Biochemist: The target is the phosphohistidine phosphatase SixA from the Terrabacteria group: MDLYLVRHAIAEPHDVARWPDDFERPLTPAGIERFRAAARGLRRLGVEVDAMLASRYVRAWHTAEILEKEAGWPTPEELPALEPSTPRNECLMALRDRHESTLALVGHQPLLSELASLLLAGDGRLLRLELKKGAAMCLRFESSPQVGTAALRWSVSPKMLSSIER

The starting design is an 80-residue minibinder: HDEEEDAELNAELFLLLMEMFPEQFRQLDFAPNSEELVNIFEEMAKMLPPEMRERLRKWMEKFMELFEEEDDEDDEDDDD

Modelled complex:
Amino acid sequence: MDLYLVRHAIAEPHDVARWPDDFERPLTPAGIERFRAAARGLRRLGVEVDAMLASRYVRAWHTAEILEKEAGWPTPEELPALEPSTPRNECLMALRDRHESTLALVGHQPLLSELASLLLAGDGRLLRLELKKGAAMCLRFESSPQVGTAALRWSVSPKMLSSIER
Amino acid sequence: HDEEEDAELNAELFLLLMEMFPEQFRQLDFAPNSEELVNIFEEMAKMLPPEMRERLRKWMEKFMELFEEEDDEDDEDDDD
């Protein structure tokens, strides 16, 4: 299995007066535009995804919608285990039931980097993996996702993806 | 624009460079300034044929233009 981890695009800063419910805190207009370019970069690379799972939080869901429209990825499916403050083992348990050749997860930090550390090294706090907003990381497994069995295929920023021209 | 087609970073060249220079690609994401970016691109250029160096220079110019715009927004961590 190839597993893609995508951190949501650039969101508005925390502001309890504007977004008292963090669930609703949106992407910035500039963040949307920049991520559209990055998503087109993923399409130009020929990244094909069999299923896309996303956090229901507005900023993550909107990032997944941009991937659907601009990268040609499948319609996103909700995965509550990708939501902020969710234990990384809950996300791992949800992945065990997946059999797609290529799966994408759209979510948040620190969950995505902790999940990546768990899959690569056997401990969610062992590796300090930086994943910028709108970045994509590809992990490869020989079969199903198992703790400590991933190979890191690549990790690219949205800036690098946006640099790919037609 | 035949010159633009030859000079553009396309997906095939991107994948080739990513396979040849996996460490340099990781370093581009963490470069603190444009001087360090130029150094990373020059490391790759030394290992390429002369005909590919011009394409890499044009990519460097594009990447540095994008890098400056993105840098101001990447300093914010808004996920807790």
């Amino acid at each position: 299995m190839d597993l893609y981890l995508v951190r949501h695009a650039i969101a508005e800063p925390h502001d309890v007066a504007r977004w008292p419910d963090d669930f609703e805190r949106p992407l910035t207009p500039a963040g949307i535009e920049r991520f559209r370019a990055a998503a087109r970069g993923l399409r130009r690379l020929g990244v094909e995804v069999d299923a896309m799972l996303a956090s229901r939080y507005v900023r993550a869901w909107h990032t997944a919608e941009i991937l659907e429209k601009e990268a040609g990825w499948p319609t996103p499916e909700e995965l509550p285990a990708l939501e902020p403050s969710t234990p990384r083992n809950e996300c791992l348990m949800a992945l065990r039931d997946r059999h797609e050749s290529t799966l994408a997860l759209v979510g948040h930090q620190p969950l995505l980097s902790e999940l990546a550390s768990l899959l690569l090294a056997g401990d969610g706090r062992l590796l300090r993996l930086e994943l910028k907003k709108g970045a994509a990381m590809c992990l490869r497994f020989e079969s199903s996702p198992q703790v400590g069995t991933a190979a890191l295929r690549w990790s690219v920023s949205p800036k690098m993806l946006s640099s790919i021209e037609r | 624009h035949d010159e633009e087609e030859d000079a553009e970073l396309n997906a095939e060249l991107f994948l080739l460079l990513m396979e040849m220079f996996p460490e340099q690609f990781r370093q581009l994401d963490f470069a603190p300034n444009s001087e360090e970016l130029v150094n990373i691109f020059e490391e790759m250029a030394k290992m390429l044929p002369p005909e590919m160096r011009e394409r890499l220079r044009k990519w460097m110019e594009k990447f540095m233009e994008l890098f400056e715009e993105e840098d101001d927004e990447d300093d914010e961590d808004d996920d807790d």

How does it sit?

Structural biologist: All structures and outcomes here are computed, with no experimental support. Binder helices 1, 2 and 4 gather around the target's C-terminal helix, with Phe14, Phe25, Leu28 and Phe63 against target Met160. The binder's acidic tail reaches target Arg7, Lys132 and Lys133.

Biochemist: What happens with the binder replacements Leu9 to Ile, Asp29 to Thr and Leu66 to Gln?

Structural biologist: Leu9 makes a backbone hydrogen bond with target Glu165, Asp29 bonds to target Ser157 and Lys132, and Leu66 rests against target Lys159, Ser162 and Ser163. This candidate is less likely to bind, by the model. No reliable pose emerges, so the cause is unclear.

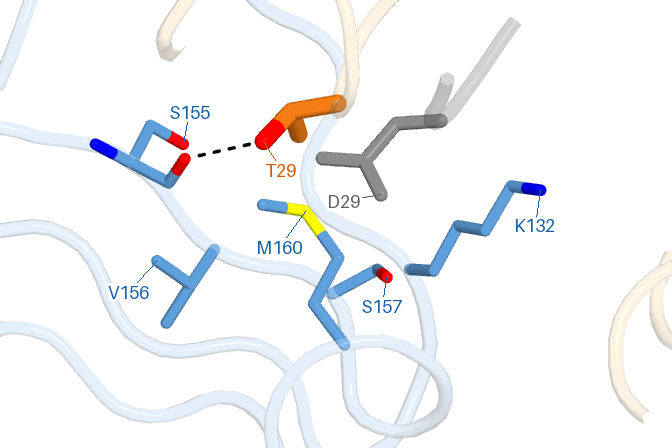
Asp29 to Thr near target Lys132 and Ser157, with the old side chain gray, the new orange and target residues blue. Each close-up shows one of several predicted models, with close polar atoms joined by dashes; only those that persist from model to model count as bonds in the text.

Biochemist: And Glu70 to Trp?

Structural biologist: Glu70, just past helix 4, touches target Lys159. The modelled interface improves, making this the incumbent, the design that subsequent replacements build on. Trp70 lies against target Arg34, Pro158, Lys159 and Ser162, its broad ring probably burying more surface.

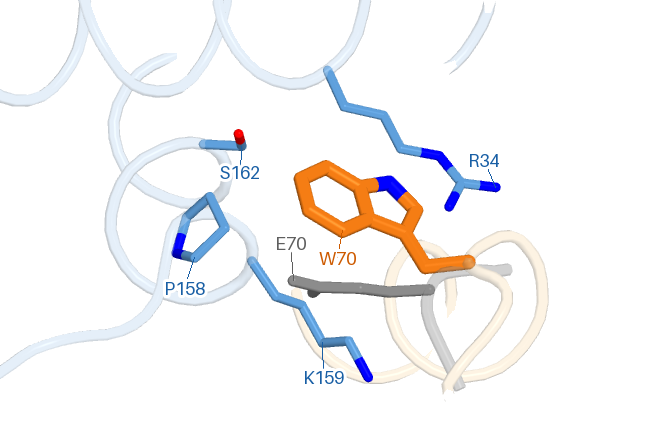
Glu70 to Trp among target Arg34, Pro158, Lys159 and Ser162.

Biochemist: What about His1 to Ser, Asp29 to Asn and Leu66 to Val?

Structural biologist: His1 has no lasting contact, Asp29 bonds to target Ser157 and Lys132, and Leu66 lines the target's C-terminal helix. This is expected to be a stronger binder and becomes the incumbent. Asn29 bonds to the backbone of target Ser155 and Ser157, while Val66 keeps the helix contacts. The amide's hydrogen-bond donor may help, though its effect isn't isolated.

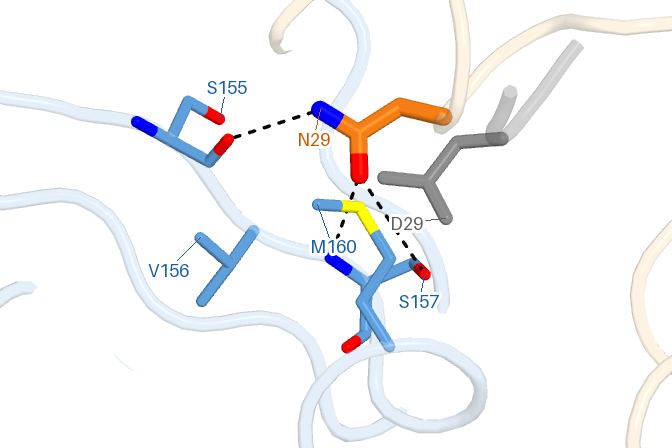
Asp29 to Asn beside target Ser155, Val156 and Ser157.

Biochemist: Ala11 to Ser, Glu65 to Lys and Asp80 to Ser?

Structural biologist: Ala11 touches target Arg44, while Glu65 and Asp80 form salt bridges with target Arg166 and Arg7, respectively. The modelled interface deteriorates sharply. Ser11 bonds to the backbone of target Arg44, but both bridges disappear, and Lys65 probably repels target Arg166.

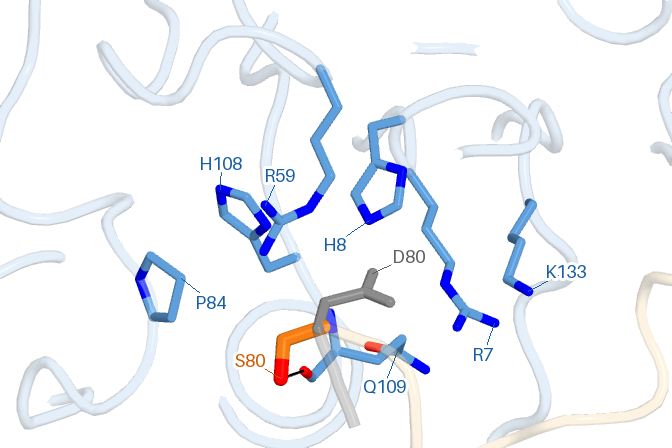
Asp80 to Ser near target Arg7, His8 and His108.

Biochemist: How does Lys62 to Arg fare?

Structural biologist: Lys62, in helix 4, leans on target Arg166. The candidate is expected to be a weaker binder. Arg62 keeps that contact, leaving the decline unexplained.

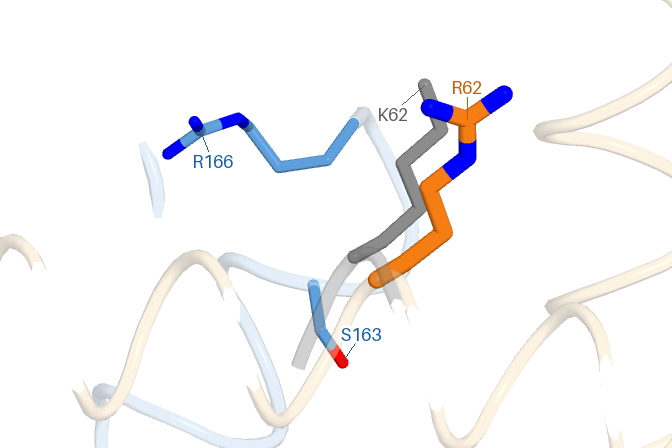
Lys62 to Arg beside target Ser163 and Arg166.

Biochemist: And Ala7 to Leu?

Structural biologist: Ala7, in helix 1, sits against target Arg44 and Glu165. The modelled interface deteriorates. Leu7 only grazes them, and binder Asn10 loses its hold on target Ile164, suggesting that extra bulk displaces the helix.

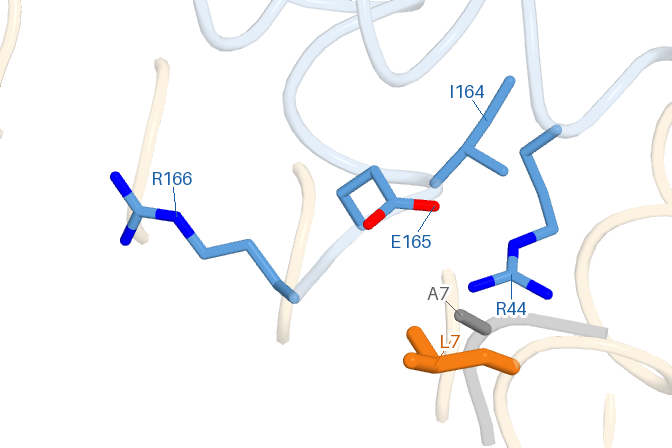
Ala7 to Leu near target Arg44, Ile164 and Glu165.

Biochemist: What does Glu69 to Ser do?

Structural biologist: Glu69, in helix 4, pairs with target Arg166 and bonds through its backbone to target Arg34. Binding becomes less likely, by the model. Ser69 makes neither bond, and the missing charge may contribute.

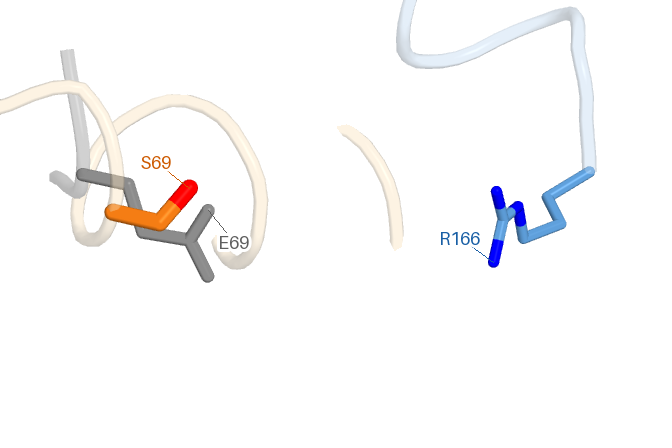
Glu69 to Ser with target Arg166.

Biochemist: Leu28 to Val, Lys62 to Ser and Glu69 to Tyr?

Structural biologist: Leu28 touches target Met160, and the other two meet target Arg166. A much weaker binder is expected. Val28 keeps its contact and Ser62 bonds to the backbone of target Ser163, but both arginine contacts vanish, which may explain part of the loss.

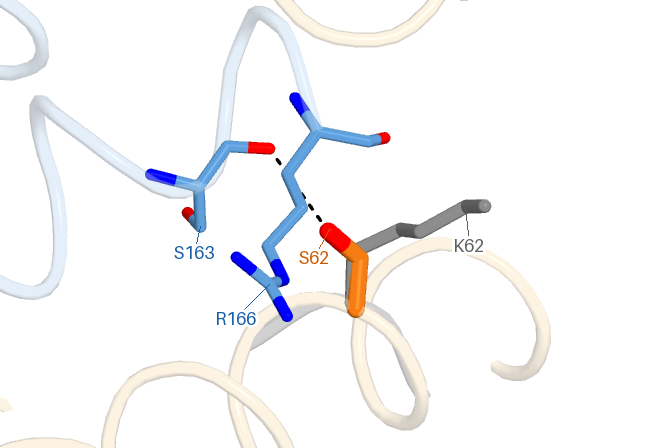
Lys62 to Ser beside target Ser163 and Arg166.

Biochemist: How about Glu4 to Lys, Glu8 to Tyr and Asp80 to Thr?

Structural biologist: Glu4 pairs with target Arg44, which Glu8 brushes, and Asp80 pairs with target Arg7. The modelled interface deteriorates badly. Lys4 and Tyr8 find no stable partner, and Thr80 makes only backbone bonds. Reversing a charge beside target Arg44 is a plausible contributor.

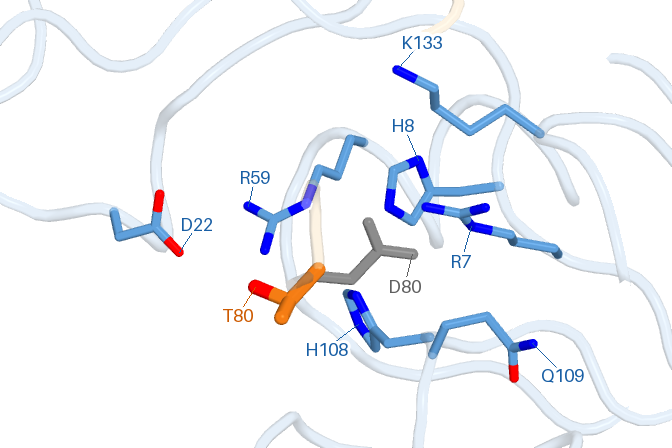
Asp80 to Thr near target Arg7, His8 and Arg59.

Biochemist: And Asp78 to Glu?

Structural biologist: Asp78, in the tail, forms a salt bridge with target Arg7. The modelled interface holds level, and the incumbent stays. Glu78 merely skims target Gln109, but binder Asp77 gains a backbone bond to target Arg7, perhaps compensating.

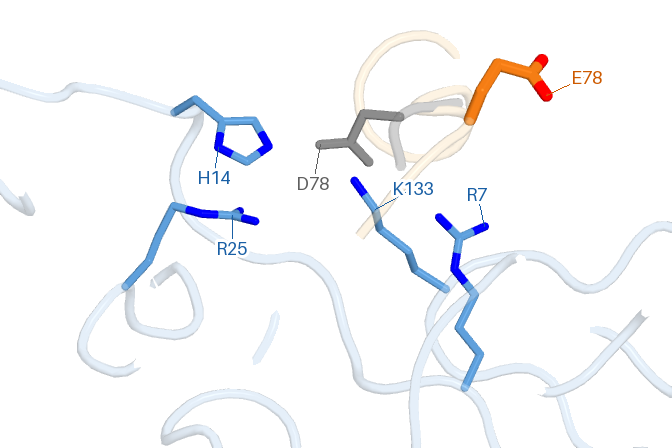
Asp78 to Glu near target Arg7, Arg25 and Lys133.

Biochemist: Ala7 to Leu, Asn29 to Trp and Phe67 to Arg?

Structural biologist: Ala7 touches target Arg44 and Glu165, Asn29 bonds to target Ser155 and Ser157, and Phe67 grazes target Lys159. By the model, this candidate is far less likely to bind. Its placement is uncertain, though tryptophan presumably cannot reproduce asparagine's close hydrogen bonding.

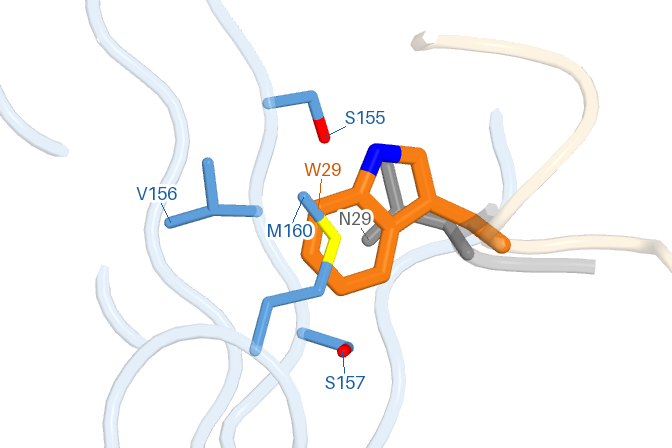
Asn29 to Trp, laid onto the earlier design's pose, near target Ser155 and Ser157.

Biochemist: What about Phe14 to Met, Phe63 to Val and Asp80 to Asn?

Structural biologist: Both phenylalanines touch target Met160, and Asp80 pairs with target Arg7. The modelled interface improves greatly, giving a new incumbent. Met14 contacts target Leu45, Met160 and Ile164, Val63 contacts target Met160 and Ser163, and Asn80's backbone bonds to target His8, Arg59 and His108. Binder Trp59 now reaches target Met160, so slimmer side chains may allow a closer fit, but no replacement earns sole credit.

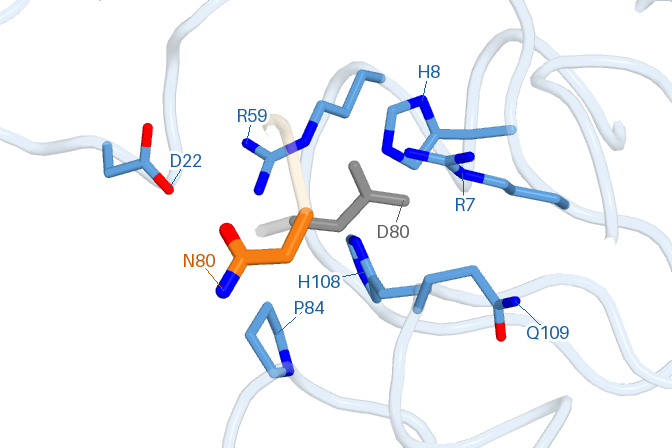
Asp80 to Asn near target His8, Arg59 and His108.

Biochemist: And Lys62 to Arg on this background?

Structural biologist: Lys62 still rests on target Arg166. A weaker binder is again expected. Arg62 adds a bond to that residue's backbone, so the contacts offer no clear reason.

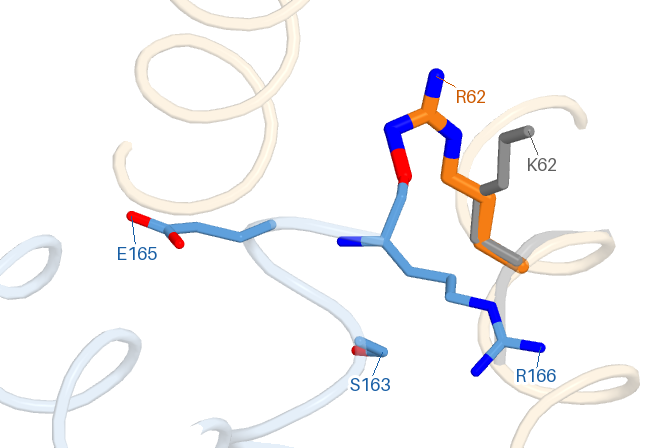
Lys62 to Arg near target Ser163, Glu165 and Arg166.

Biochemist: Glu4 to Asp?

Structural biologist: Glu4, in helix 1, pairs with target Arg44. Predicted binding is about the same, so the incumbent stands. Asp4 keeps the salt bridge, suggesting that charge matters more than length.

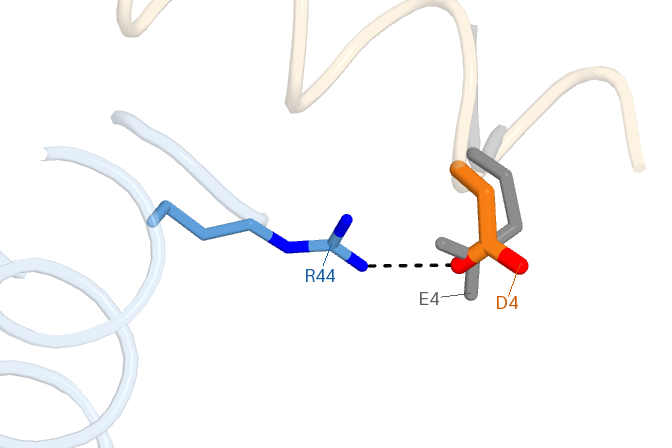
Glu4 to Asp beside target Arg44.

Biochemist: How do Phe30 to Gln, Glu69 to Thr and Asp75 to Asn fare?

Structural biologist: Phe30 touches target Glu130, while Glu69 and Asp75 pair with target Arg166 and Lys132. This candidate is about as likely to bind, by the model, and isn't kept. Both bridges go and Gln30 scarcely makes contact, but new packing, including binder Ala11 on target Ile164, may offset that.

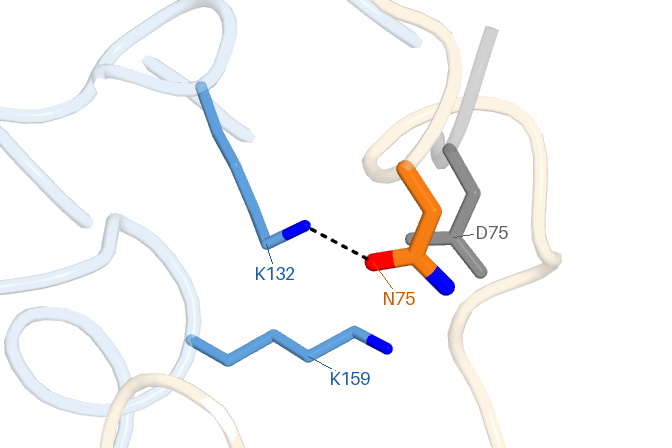
Asp75 to Asn near target Lys132 and Lys159.

Biochemist: What does Met14 to Gln do?

Structural biologist: Met14, in helix 1, nestles among target Leu45, Met160 and Ile164. The modelled interface deteriorates severely. Gln14 loses target Met160, and its polar amide probably suits this greasy patch poorly.

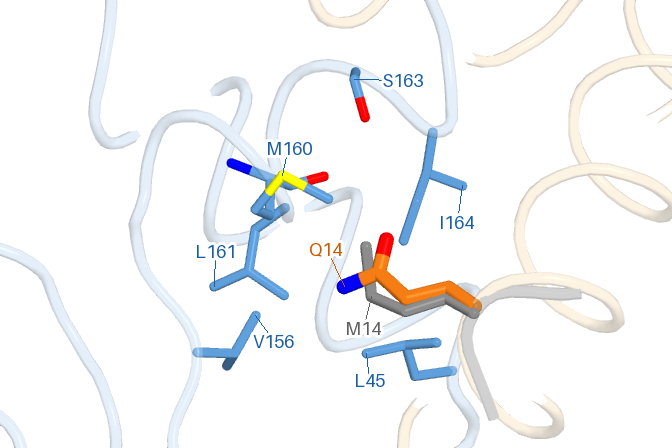
Met14 to Gln among target Leu45, Met160 and Ile164.

Biochemist: And Met44 to Ile?

Structural biologist: Binder Met44, in helix 3, has no persistent target contact. Expected binding is essentially unchanged, and the incumbent stays. Ile44 is also outside the interface, which probably explains it.

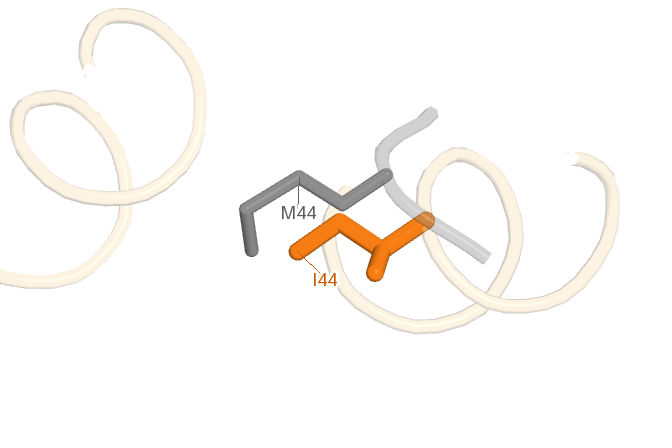
Met44 to Ile, with no target residue close enough to draw.

Biochemist: Met14 to Gln, Trp59 to Phe and Asn80 to Pro?

Structural biologist: Met14 and Trp59 touch target Met160, Trp59 also bonds to target Ser163, and Asn80's backbone bonds to target His8, Arg59 and His108. This is expected to be a weaker binder. Gln14 again loses target Met160, Phe59 packs without the hydrogen bond, and Pro80 trades those backbone bonds for contact with target Pro84. Gln14 is the likely liability, though why the decline is milder than with it alone is unclear.

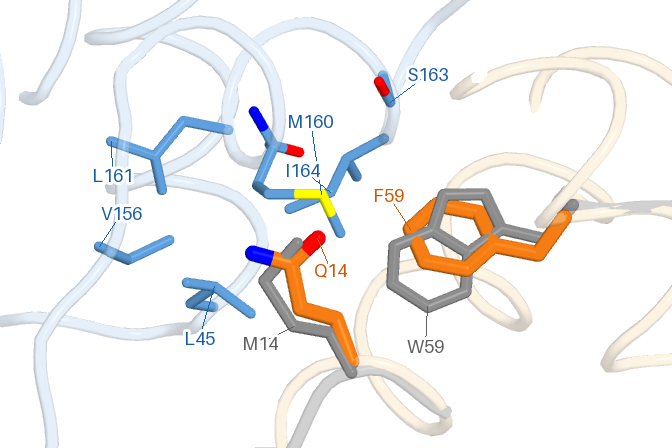
Met14 to Gln and Trp59 to Phe near target Leu45, Met160 and Ser163.

Biochemist: Which design comes out best overall?

Structural biologist: The one carrying Ser1, Met14, Asn29, Val63, Val66, Trp70 and Asn80. Its interface is confidently predicted, and it is expected to be a much stronger binder than the start.

Its sequence is: SDEEEDAELNAELMLLLMEMFPEQFRQLNFAPNSEELVNIFEEMAKMLPPEMRERLRKWMEKVMEVFEEWDDEDDEDDDN

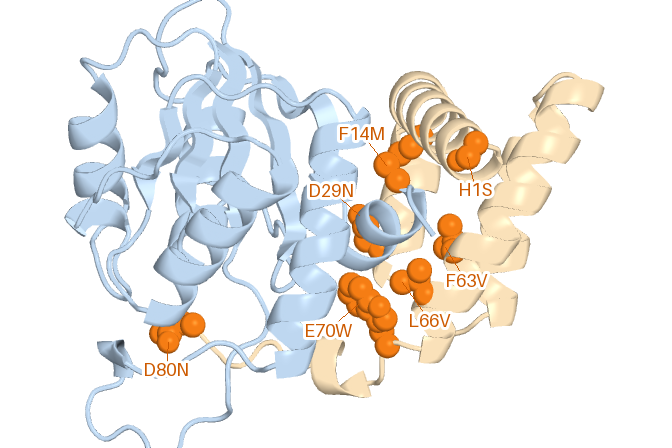
The final complex, with the target pale blue, the binder pale orange and side chains that differ from the start as orange spheres.

Biochemist: So what does this target want from a binder?

Structural biologist: The predictions favor hydrophobic cover for target Leu45, Met160 and Ile164, supplied by binder Met14, Leu15, Phe25, Leu28, Trp59 and Val63. They favor a broad aromatic at binder position 70, against target Pro158 and Lys159, and a small side chain at binder position 7. Asn29 appears to suit the backbone of target Ser155 and Ser157, though it arrives with other replacements.

Around that core, they favor acids at binder positions 4 and 65, facing target Arg44 and Arg166. Glu69 seems useful but can be lost in some combinations, and the acidic tail can spare individual salt bridges, with position 80 bonding through its backbone. On the binder, they argue against a polar residue at 14, bulk at 7 and arginine at 62, and more tentatively against positive charge at 4 or 65 and threonine or tryptophan at 29.